# Mutating an antibody Fv against a DUF3368 domain

The binder covers the amino terminus of a DUF3368 domain-containing protein from Gammaproteobacteria, together with neighbouring helices, strands and loops. This surface mixes exposed methionines with charged side chains.

Target sequence: MKVFCNTTPFIALSIVNQLALLPTLFGKIYAVDAVAEECAHGGPVSVPALGTLEWVEIIKSEPCESLILLELDKGEKHTLDMAHRMSADQVIIDEKLERDLGEYLGLNITGTLGILLKAK

Starting Fv: VH: EVQLVESGGGLVQPGGSLRLSCAASGFTFSGNAMHWVRQAPGKGLEWVGAIWIVAGYTNYADSVKGRFTISADTSKNTAYLQMNSLRAEDTAVYYCARDQVEYGSDFFHYWGQGTLVTVSS VL: DIQMTQSPSSLSASVGDRVTITCRASQVVYKELAWYQQKPGKAPKLLIYAASKLQSGVPSRFSGSGSGTDFTLTISSLQPEDFATYYCQQAFSKPWTFGQGTKVEIK

Structure prediction before any mutation:
């Protein structure tokens, strides 16, 4: 099962102390290197370094040439690009434009709220 | 230690049905997938499908889609392969396989011994 | 679907020989590649995962290398118990696909 998670859901789940739901529901989670960098350097919220989580696979992304993804930031663009290349079974994304583009690519999209509801 | 034991194989006529079981022990049925892989006599390995039990997600190879159904009973720690509309080309040894106990992967770290399904007139 | 092509289809080697088996993917699979050993009448056994990681309990004479599309399984000093068929498998994109197998025979 190929499951990708973007920066915002990692942060949101960390804030509510529910990060462990990801491995419980999906096992291994893929994060592109740009997302790992964003989690390491982003904001005042303490997200565990993704490289220290045994259930996170950090995958290096290729330069993305997709014109449809141009409006996304680096983490979002590379997450959708790699999820598409790998035919991901689930992509965890909160931002509306990224979700819309993920659905356009034929990906199964859920957000932080969907994760919390699935755990109930 | 992880153990996987398949059962339910046998001889069946074309168009018939058969249900295979994969009894698992030594791990928790969470976050991990249970895969079915088959091997026709004298041939290579073919992935059949899988269930991601906690996620409630199943996926199948095109060759069996619509005919085979994978399910699980977590109370019995058992996965099932329901095979309908069987064809001669479905003749194979059927293995269940799974990834590493702690974290899901799409590598087959553990395999059962296999159970033979023969589809013949 | 990603096609996996192994080379050679079969080989004969003597105990102590260095054996090399190659696997080529029809598209980039990065490091999402495993190697399995299968003896007659037995289930496959994982040897190498993630292209180069040795599975626990597998002898160190087995090694994997490569990334992208071209991968190699090496047995540094062939032993009598290494008589088997070897398969590569990609885990990059469903369906998970296997190479056609390489039969290793001991002279």
């Amino acid at each position: 099962m190929k499951v990708f998670c973007n920066t915002t859901p990692f942060i949101a789940l960390s804030i509510v102390n529910q990060l462990a739901l990801l491995p419980t529901l999906f096992g291994k989670i893929y994060a592109v290197d740009a997302v790992a960098e964003e989690c390491a350097h982003g904001g005042p919220v303490s997200v565990p370094a993704l490289g220290t989580l045994e259930w996170v696979e950090i995958i290096k992304s290729e330069p993305c040439e997709s014109l449809i993804l141009l409006e996304l930031d680096k983490g979002e663009k590379h997450t959708l690009d790699m999820a598409h290349r790998m035919s991901a079974d689930q992509v965890i994304i909160d931002e509306k434009l990224e979700r819309d583009l993920g659905e356009y690519l034929g990906l199964n999209i859920t957000g932080t709220l969907g994760i919390l509801l699935k755990a109930k | 230690e992880v153990q996987l034991v398949e059962s339910g194989g046998g001889l069946v006529q074309p168009g018939g049905s058969l249900r295979l079981s994969c009894a698992a022990s030594g791990f928790t049925f969470s976050g991990n997938a249970m895969h079915w892989v088959r091997q026709a006599p004298g041939k290579g390995l073919e992935w059949v499908g899988a269930i991601w039990i906690v996620a409630g997600y199943t996926n199948y190879a095109d060759s069996v889609k619509g005919r085979f159904t994978i399910s699980a009973d977590t109370s019995k720690n058992t996965a099932y392969l329901q095979m309908n509309s069987l064809r001669a080309e479905d003749t194979a040894v059927y293995y269940c396989a799974r990834d590493q106990v702690e974290y899901g992967s799409d590598f087959f770290h553990y395999w059962g011994q296999g159970t033979l399904v023969t589809v013949s007139s | 679907d990603i096609q996996m092509t192994q080379s050679p289809s079969s080989l004969s080697a003597s105990v102590g020989d260095r054996v090399t088996i190659t696997c080529r993917a029809s598209q980039v699979v990065y490091k999402e590649l495993a190697w399995y050993q299968q003896k007659p009448g037995k289930a496959p056994k994982l040897l190498i995962y993630a292209a180069s990681k040795l599975q626990s309990g597998v002898p160190s004479r087995f090694s994997g290398s490569g990334s992208g599309t071209d991968f190699t399984l090496t047995i540094s000093s062939l032993q009598p118990e290494d008589f088997a068929t070897y398969y590569c498998q990609q885990a990059f994109s469903k369906p998970w696909t296997f190479g056609q197998g390489t039969k290793v025979e001991i002279k």

All structures and binding changes here are computed from a model's assessment of each interface, and none is measured. Each round mutates the best design so far, called the template, and only improved variants replace it. Numbering is sequential along each chain. Binder residues are marked heavy or light, and all others belong to the target.

## Round 1

The consequence of heavy p.Trp52Phe + heavy p.Asp106Ser + light p.Phe92Thr is greatly weakened predicted binding. In the template, heavy Trp52 (CDR-H2) rests against Met1, heavy Asp106 (CDR-H3) binds the Met1 backbone and the charge of Lys2, and light Phe92 (CDR-L3) covers Met82, Arg85 and Met86. All three side chains shrink, and no reliable pose emerges.

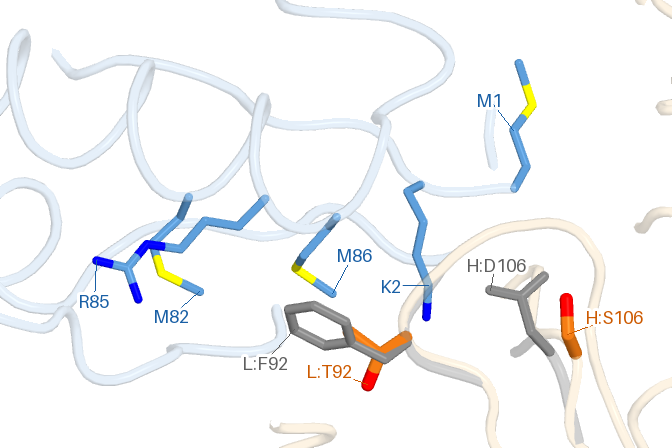
Light p.Phe92Thr and heavy p.Asp106Ser are overlaid on the template pose near Met1, Lys2 and Met86, with old side chains gray, new ones orange and target residues blue. Dashes in these pictures mark polar contacts in a single prediction; a bond that most other predictions lack is treated as absent in the text.

## Round 2

With heavy p.Gly104Leu in place, the binder is predicted to underperform the template severely. This CDR-H3 glycine only grazes Lys28, yet replacing it leaves the docking uncertain. The loop may need glycine's flexibility or lack room for a side chain.

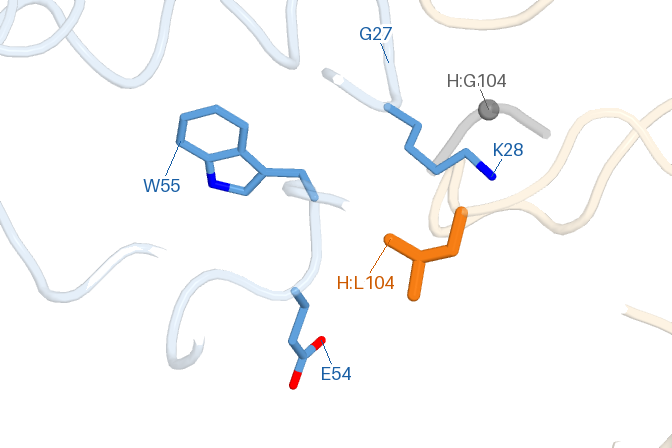
Heavy p.Gly104Leu is overlaid on the template pose near Gly27, Lys28, Glu54 and Trp55.

## Round 3

The heavy p.Trp52Gly + heavy p.Asp106Ser + light p.Lys94Asn variant shows far poorer predicted binding and cannot be placed reliably. It removes the ring against Met1 and the charges behind two salt bridges, heavy Asp106 to Lys2 and light Lys94 (CDR-L3) to Asp89. Any of these losses could matter.

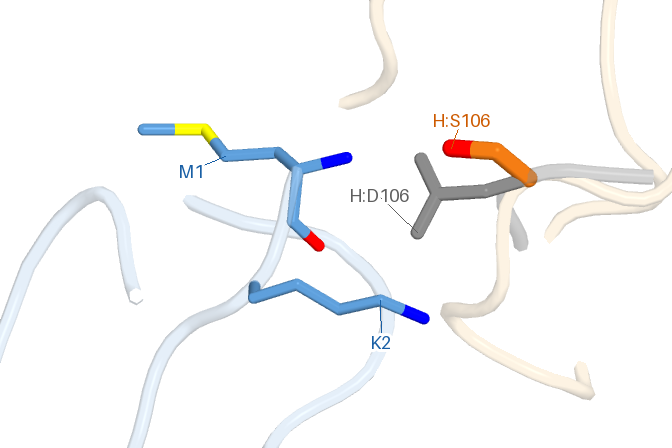
Heavy p.Asp106Ser is overlaid on the template pose beside Met1 and Lys2.

## Round 4

Owing to heavy p.Val54Tyr + heavy p.Gly104Tyr + light p.Glu32Asp, the modelled complex weakens sharply and has no dependable pose. Rings replace the CDR-H3 glycine and heavy Val54 (CDR-H2), which lies against Leu25. Light Glu32 (CDR-L1) pairs with Lys2 and hydrogen-bonds to target Tyr30, and the shorter aspartate may not reach them.

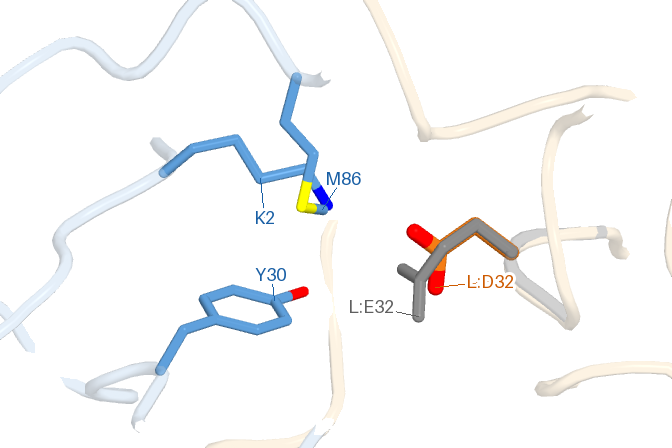
Light p.Glu32Asp is overlaid on the template pose near target Lys2, Tyr30 and Met86.

## Round 5

Heavy p.Trp52Tyr + heavy p.Tyr57Arg + light p.Glu32Asn gives a much worse predicted binder, with unresolved docking. Both CDR-H2 rings against Met1 change, including heavy Tyr57, which also contacts Asp89. Asparagine cannot supply the charge that light Glu32 offers Lys2.

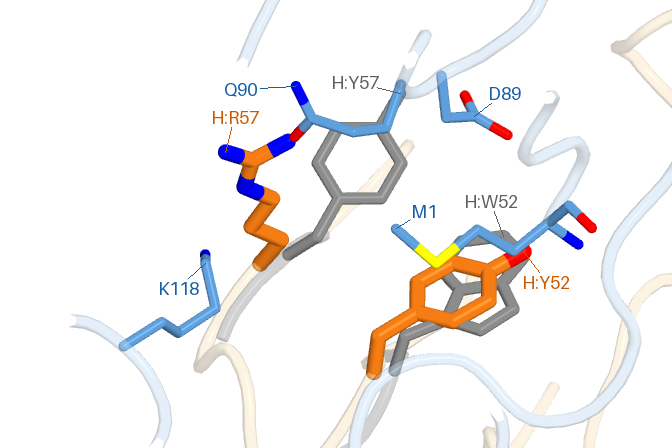
Heavy p.Tyr57Arg and p.Trp52Tyr are overlaid on the template pose near Met1, Asp89 and Gln90.

## Round 6

The consequence of heavy p.Ala55Ser + heavy p.Tyr103Trp + light p.Glu32Arg is a steep fall in predicted binding. In the template, heavy Ala55 (CDR-H2) touches Met1 and heavy Tyr103 (CDR-H3) touches Glu54. Arginine plausibly repels Lys2, but no trustworthy pose is available to check this.

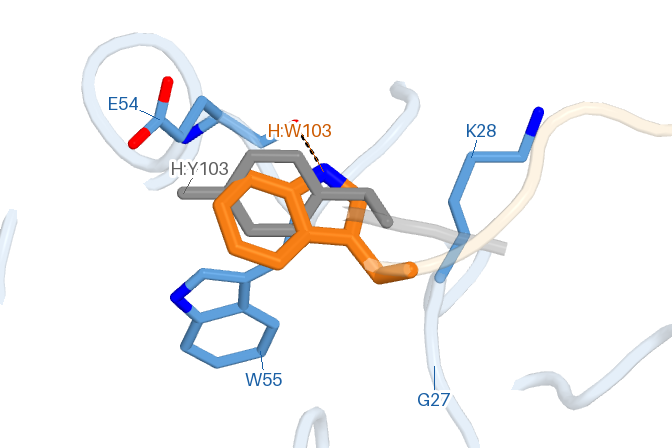
Heavy p.Tyr103Trp is shown with target Gly27, Lys28, Glu54 and Trp55.

## Round 7

With heavy p.Ala55Phe in place, the binder is predicted to outperform the template and replaces it. Where alanine touches Met1, phenylalanine reaches Phe26 and Lys118, probably filling nonpolar space. Heavy Trp52 gains Val3, Phe26 and Asp89, although heavy Val54 leaves Leu25 and heavy Tyr57 leaves Met1.

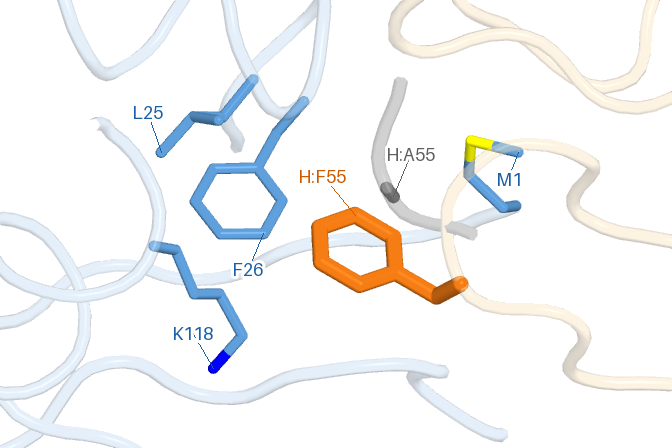
Heavy p.Ala55Phe is shown with Met1, Leu25, Phe26 and Lys118.

## Round 8

The light p.Phe92Met variant shows much poorer predicted binding. Methionine keeps Met86 but gives up Met82 and Arg85, and heavy Asn59 (CDR-H2) loses a hydrogen bond to Asp89. A flexible side chain may seat less well here, though the contacts do not fully explain so large a drop.

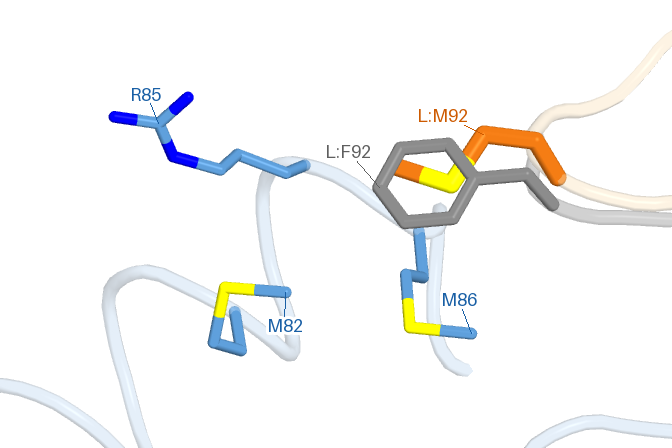
Light p.Phe92Met is shown with Met82, Arg85 and Met86.

## Round 9

Owing to heavy p.Asn59Ser + heavy p.Ser105Glu + light p.Phe92Tyr, the modelled complex weakens greatly. Heavy Glu105 (CDR-H3) forms a new salt bridge with Lys28, but heavy Ser59 misses Asp89 and light Tyr92 retains only Met86. The pose shifts, and CDR-L1 loses packing against Ile59 and target Tyr30.

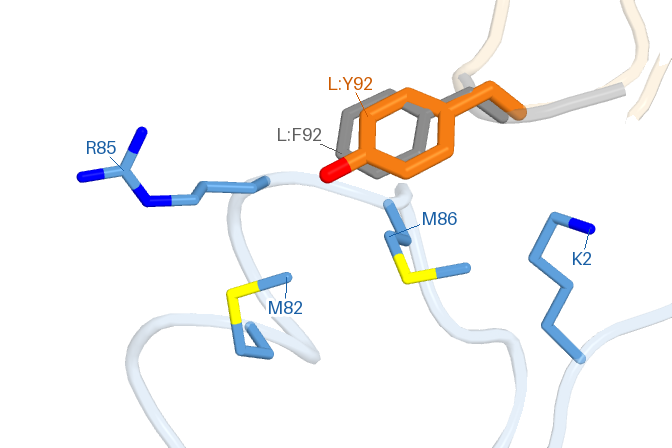
Light p.Phe92Tyr is shown with Lys2, Met82, Arg85 and Met86.

## Round 10

Heavy p.Ala33Ile + light p.Glu32Met + light p.Phe92Arg yields a far worse predicted binder with no credible pose. Heavy Ala33 (CDR-H1) sits against Met1, where isoleucine may crowd. The light mutations remove an acid from Lys2 and bring positive charge near Arg85, both plausibly unfavorable.

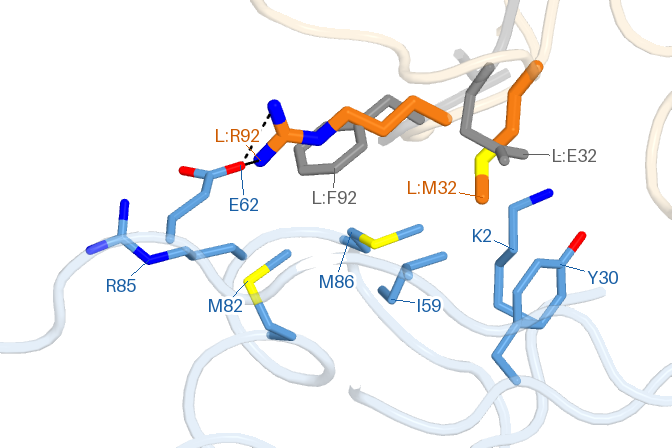
Light p.Glu32Met and p.Phe92Arg are shown with target Lys2, Tyr30, Met82, Arg85 and Met86.

## Round 11

The consequence of heavy p.Phe55Trp + heavy p.Glu102Pro + heavy p.Tyr103Gln is strengthened predicted binding, making this the template. Tryptophan keeps Phe26 and Lys118, and adds packing and a hydrogen bond to the Leu25 backbone. In CDR-H3, proline meets target Glu54 and Trp55 where glutamate made no stable contact, and heavy Gln103 forms a backbone hydrogen bond with Lys28, which tyrosine only brushed. The individual contributions cannot be separated.

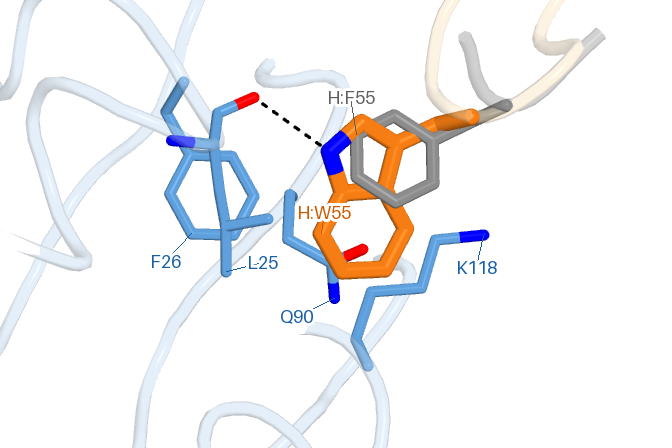
Heavy p.Phe55Trp is shown with Leu25, Phe26, Gln90 and Lys118.

## Round 12

With heavy p.Gln100Gly + light p.Lys31Asn + light p.Ser93Pro in place, the binder is predicted to underperform the template. Heavy position 100 (CDR-H3) makes no lasting contact either way. Light position 31 (CDR-L1) trades a salt bridge with Glu57 for a hydrogen bond, and proline removes the hydrogen bonds from light Ser93 (CDR-L3) to Ser87 and the Arg85 backbone.

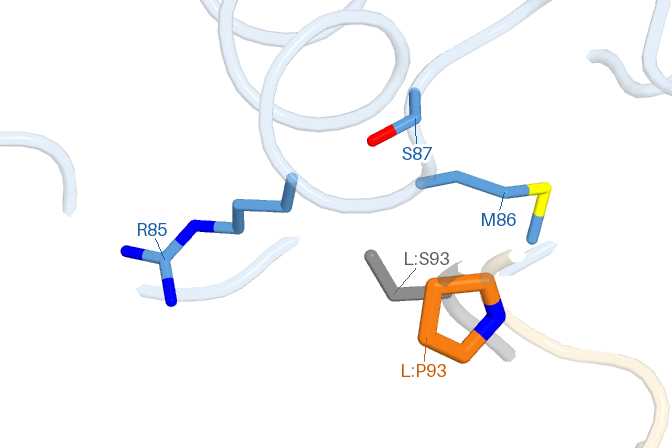
Light p.Ser93Pro is shown with Arg85, Met86 and Ser87.

## Round 13

The heavy p.Tyr57Met + heavy p.Pro102Met + heavy p.Ser105Phe variant shows far poorer predicted binding. Heavy Met57 loses Gln90, and heavy Met102 exchanges Glu54 for Pro23. Heavy Phe105 lies against Lys28 and target Tyr30, whereas serine hydrogen-bonds to Met1 and Lys2. The new nonpolar contacts apparently fail to repay the polar losses.

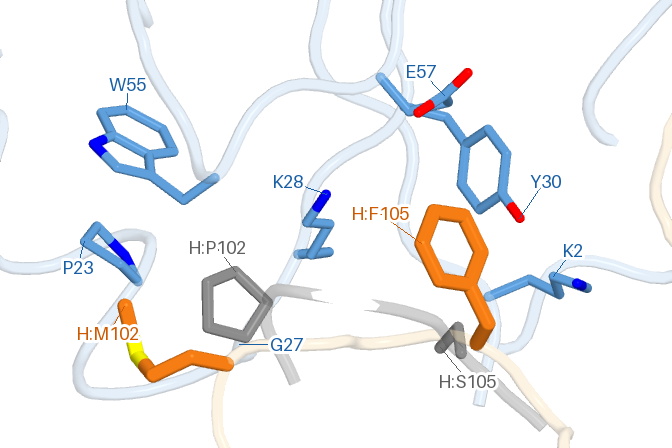
Heavy p.Ser105Phe and p.Pro102Met are shown with target Lys2, Pro23, Lys28, Tyr30 and Trp55.

## Round 14

Owing to light p.Ser93Pro alone, the modelled complex weakens. Lacking a hydroxyl and an amide hydrogen, proline loses both of serine's hydrogen bonds and only skims Met86. Heavy Gly31 (CDR-H1) gains a backbone bond to Thr24, but heavy Trp55 and heavy Ser105 lose bonds to Leu25 and Met1. In this template, the exchange appears unfavorable.

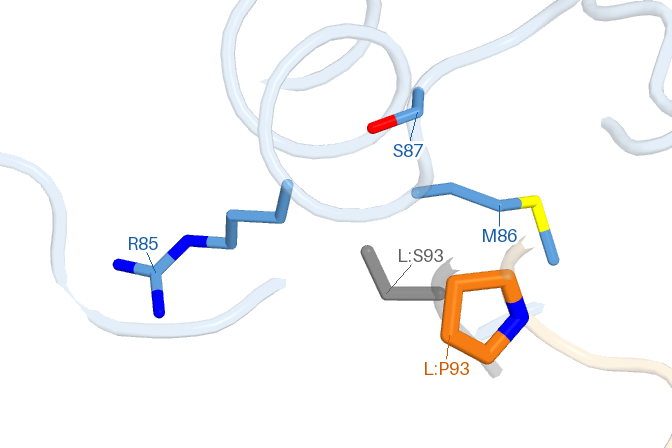
Light p.Ser93Pro is shown beside Arg85, Met86 and Ser87.

## Round 15

Heavy p.Pro102Ile makes a worse predicted binder. Isoleucine still contacts target Glu54 and Trp55, but heavy Ser105 loses its backbone hydrogen bond with Lys2. Proline may therefore help by holding the loop in shape.

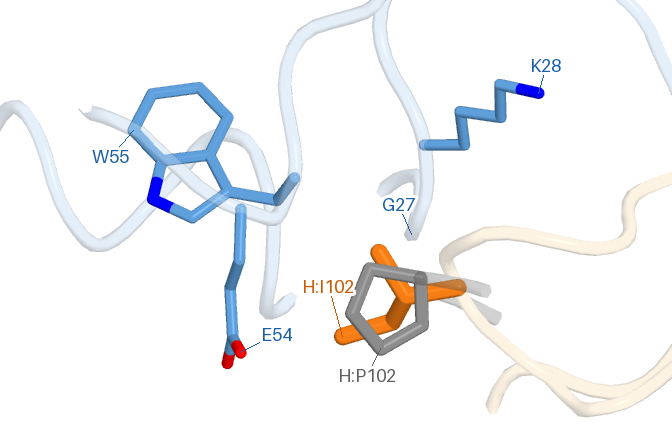
Heavy p.Pro102Ile is shown with target Gly27, Lys28, Glu54 and Trp55.

## Round 16

The consequence of heavy p.Val54Ala + light p.Phe92Leu + light p.Ser93Pro is strengthened predicted binding, and the variant becomes the template. Alanine settles against Leu25, whereas valine only grazes Lys118. Heavy Gly31 again bonds to Thr24, and heavy Trp55 gains Met1 and trades its Leu25 hydrogen bond for one to Gln90. Light Leu92 keeps only Met86, as methionine and tyrosine did, and light Pro93 again forfeits serine's bonds. These light-chain contacts do not explain the gain, which may depend on the combination.

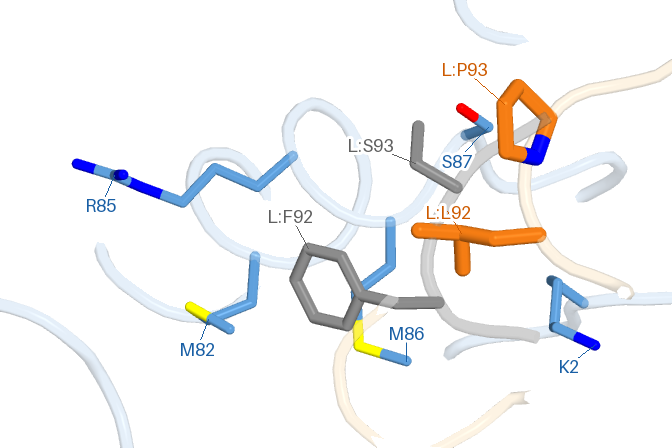
Light p.Phe92Leu and p.Ser93Pro are shown with Lys2, Met82, Arg85, Met86 and Ser87.

## What the predictions favor

The round 16 design is the best overall, with a confidently modelled interface and far better predicted binding than the start. It carries heavy p.Val54Ala + p.Ala55Trp + p.Glu102Pro + p.Tyr103Gln and light p.Phe92Leu + p.Ser93Pro.

Final Fv: VH: EVQLVESGGGLVQPGGSLRLSCAASGFTFSGNAMHWVRQAPGKGLEWVGAIWIAWGYTNYADSVKGRFTISADTSKNTAYLQMNSLRAEDTAVYYCARDQVPQGSDFFHYWGQGTLVTVSS VL: DIQMTQSPSSLSASVGDRVTITCRASQVVYKELAWYQQKPGKAPKLLIYAASKLQSGVPSRFSGSGSGTDFTLTISSLQPEDFATYYCQQALPKPWTFGQGTKVEIK

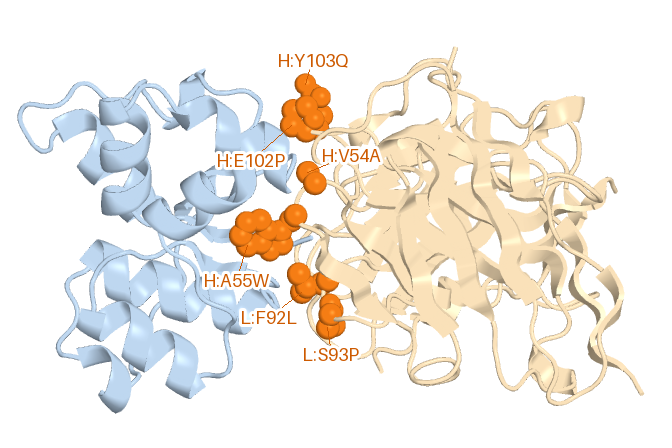
The final complex shows the target in pale blue, the binder in pale orange and side chains that differ from the start as orange spheres.

The predictions favor a large aromatic at heavy 55, where tryptophan ultimately contacts Met1, Leu25, Phe26, Gln90, Thr110, Ile115 and Lys118. Heavy Trp52 and heavy Tyr57 add rings against Met1, with a small residue at heavy 54 against Leu25. Proline suits heavy 102, facing target Glu54 and Trp55.

Every improved design keeps the acids heavy Asp106 and light Glu32 for Lys2, and light Lys94 for Asp89, although none is tested alone. Near Met86, light 92 accepts phenylalanine, or leucine in the final combination.

The predictions argue against bulk at heavy 104, isoleucine at heavy 102, methionine at light 92, proline at light 93 on its own, and combinations that strip the acids from around Lys2.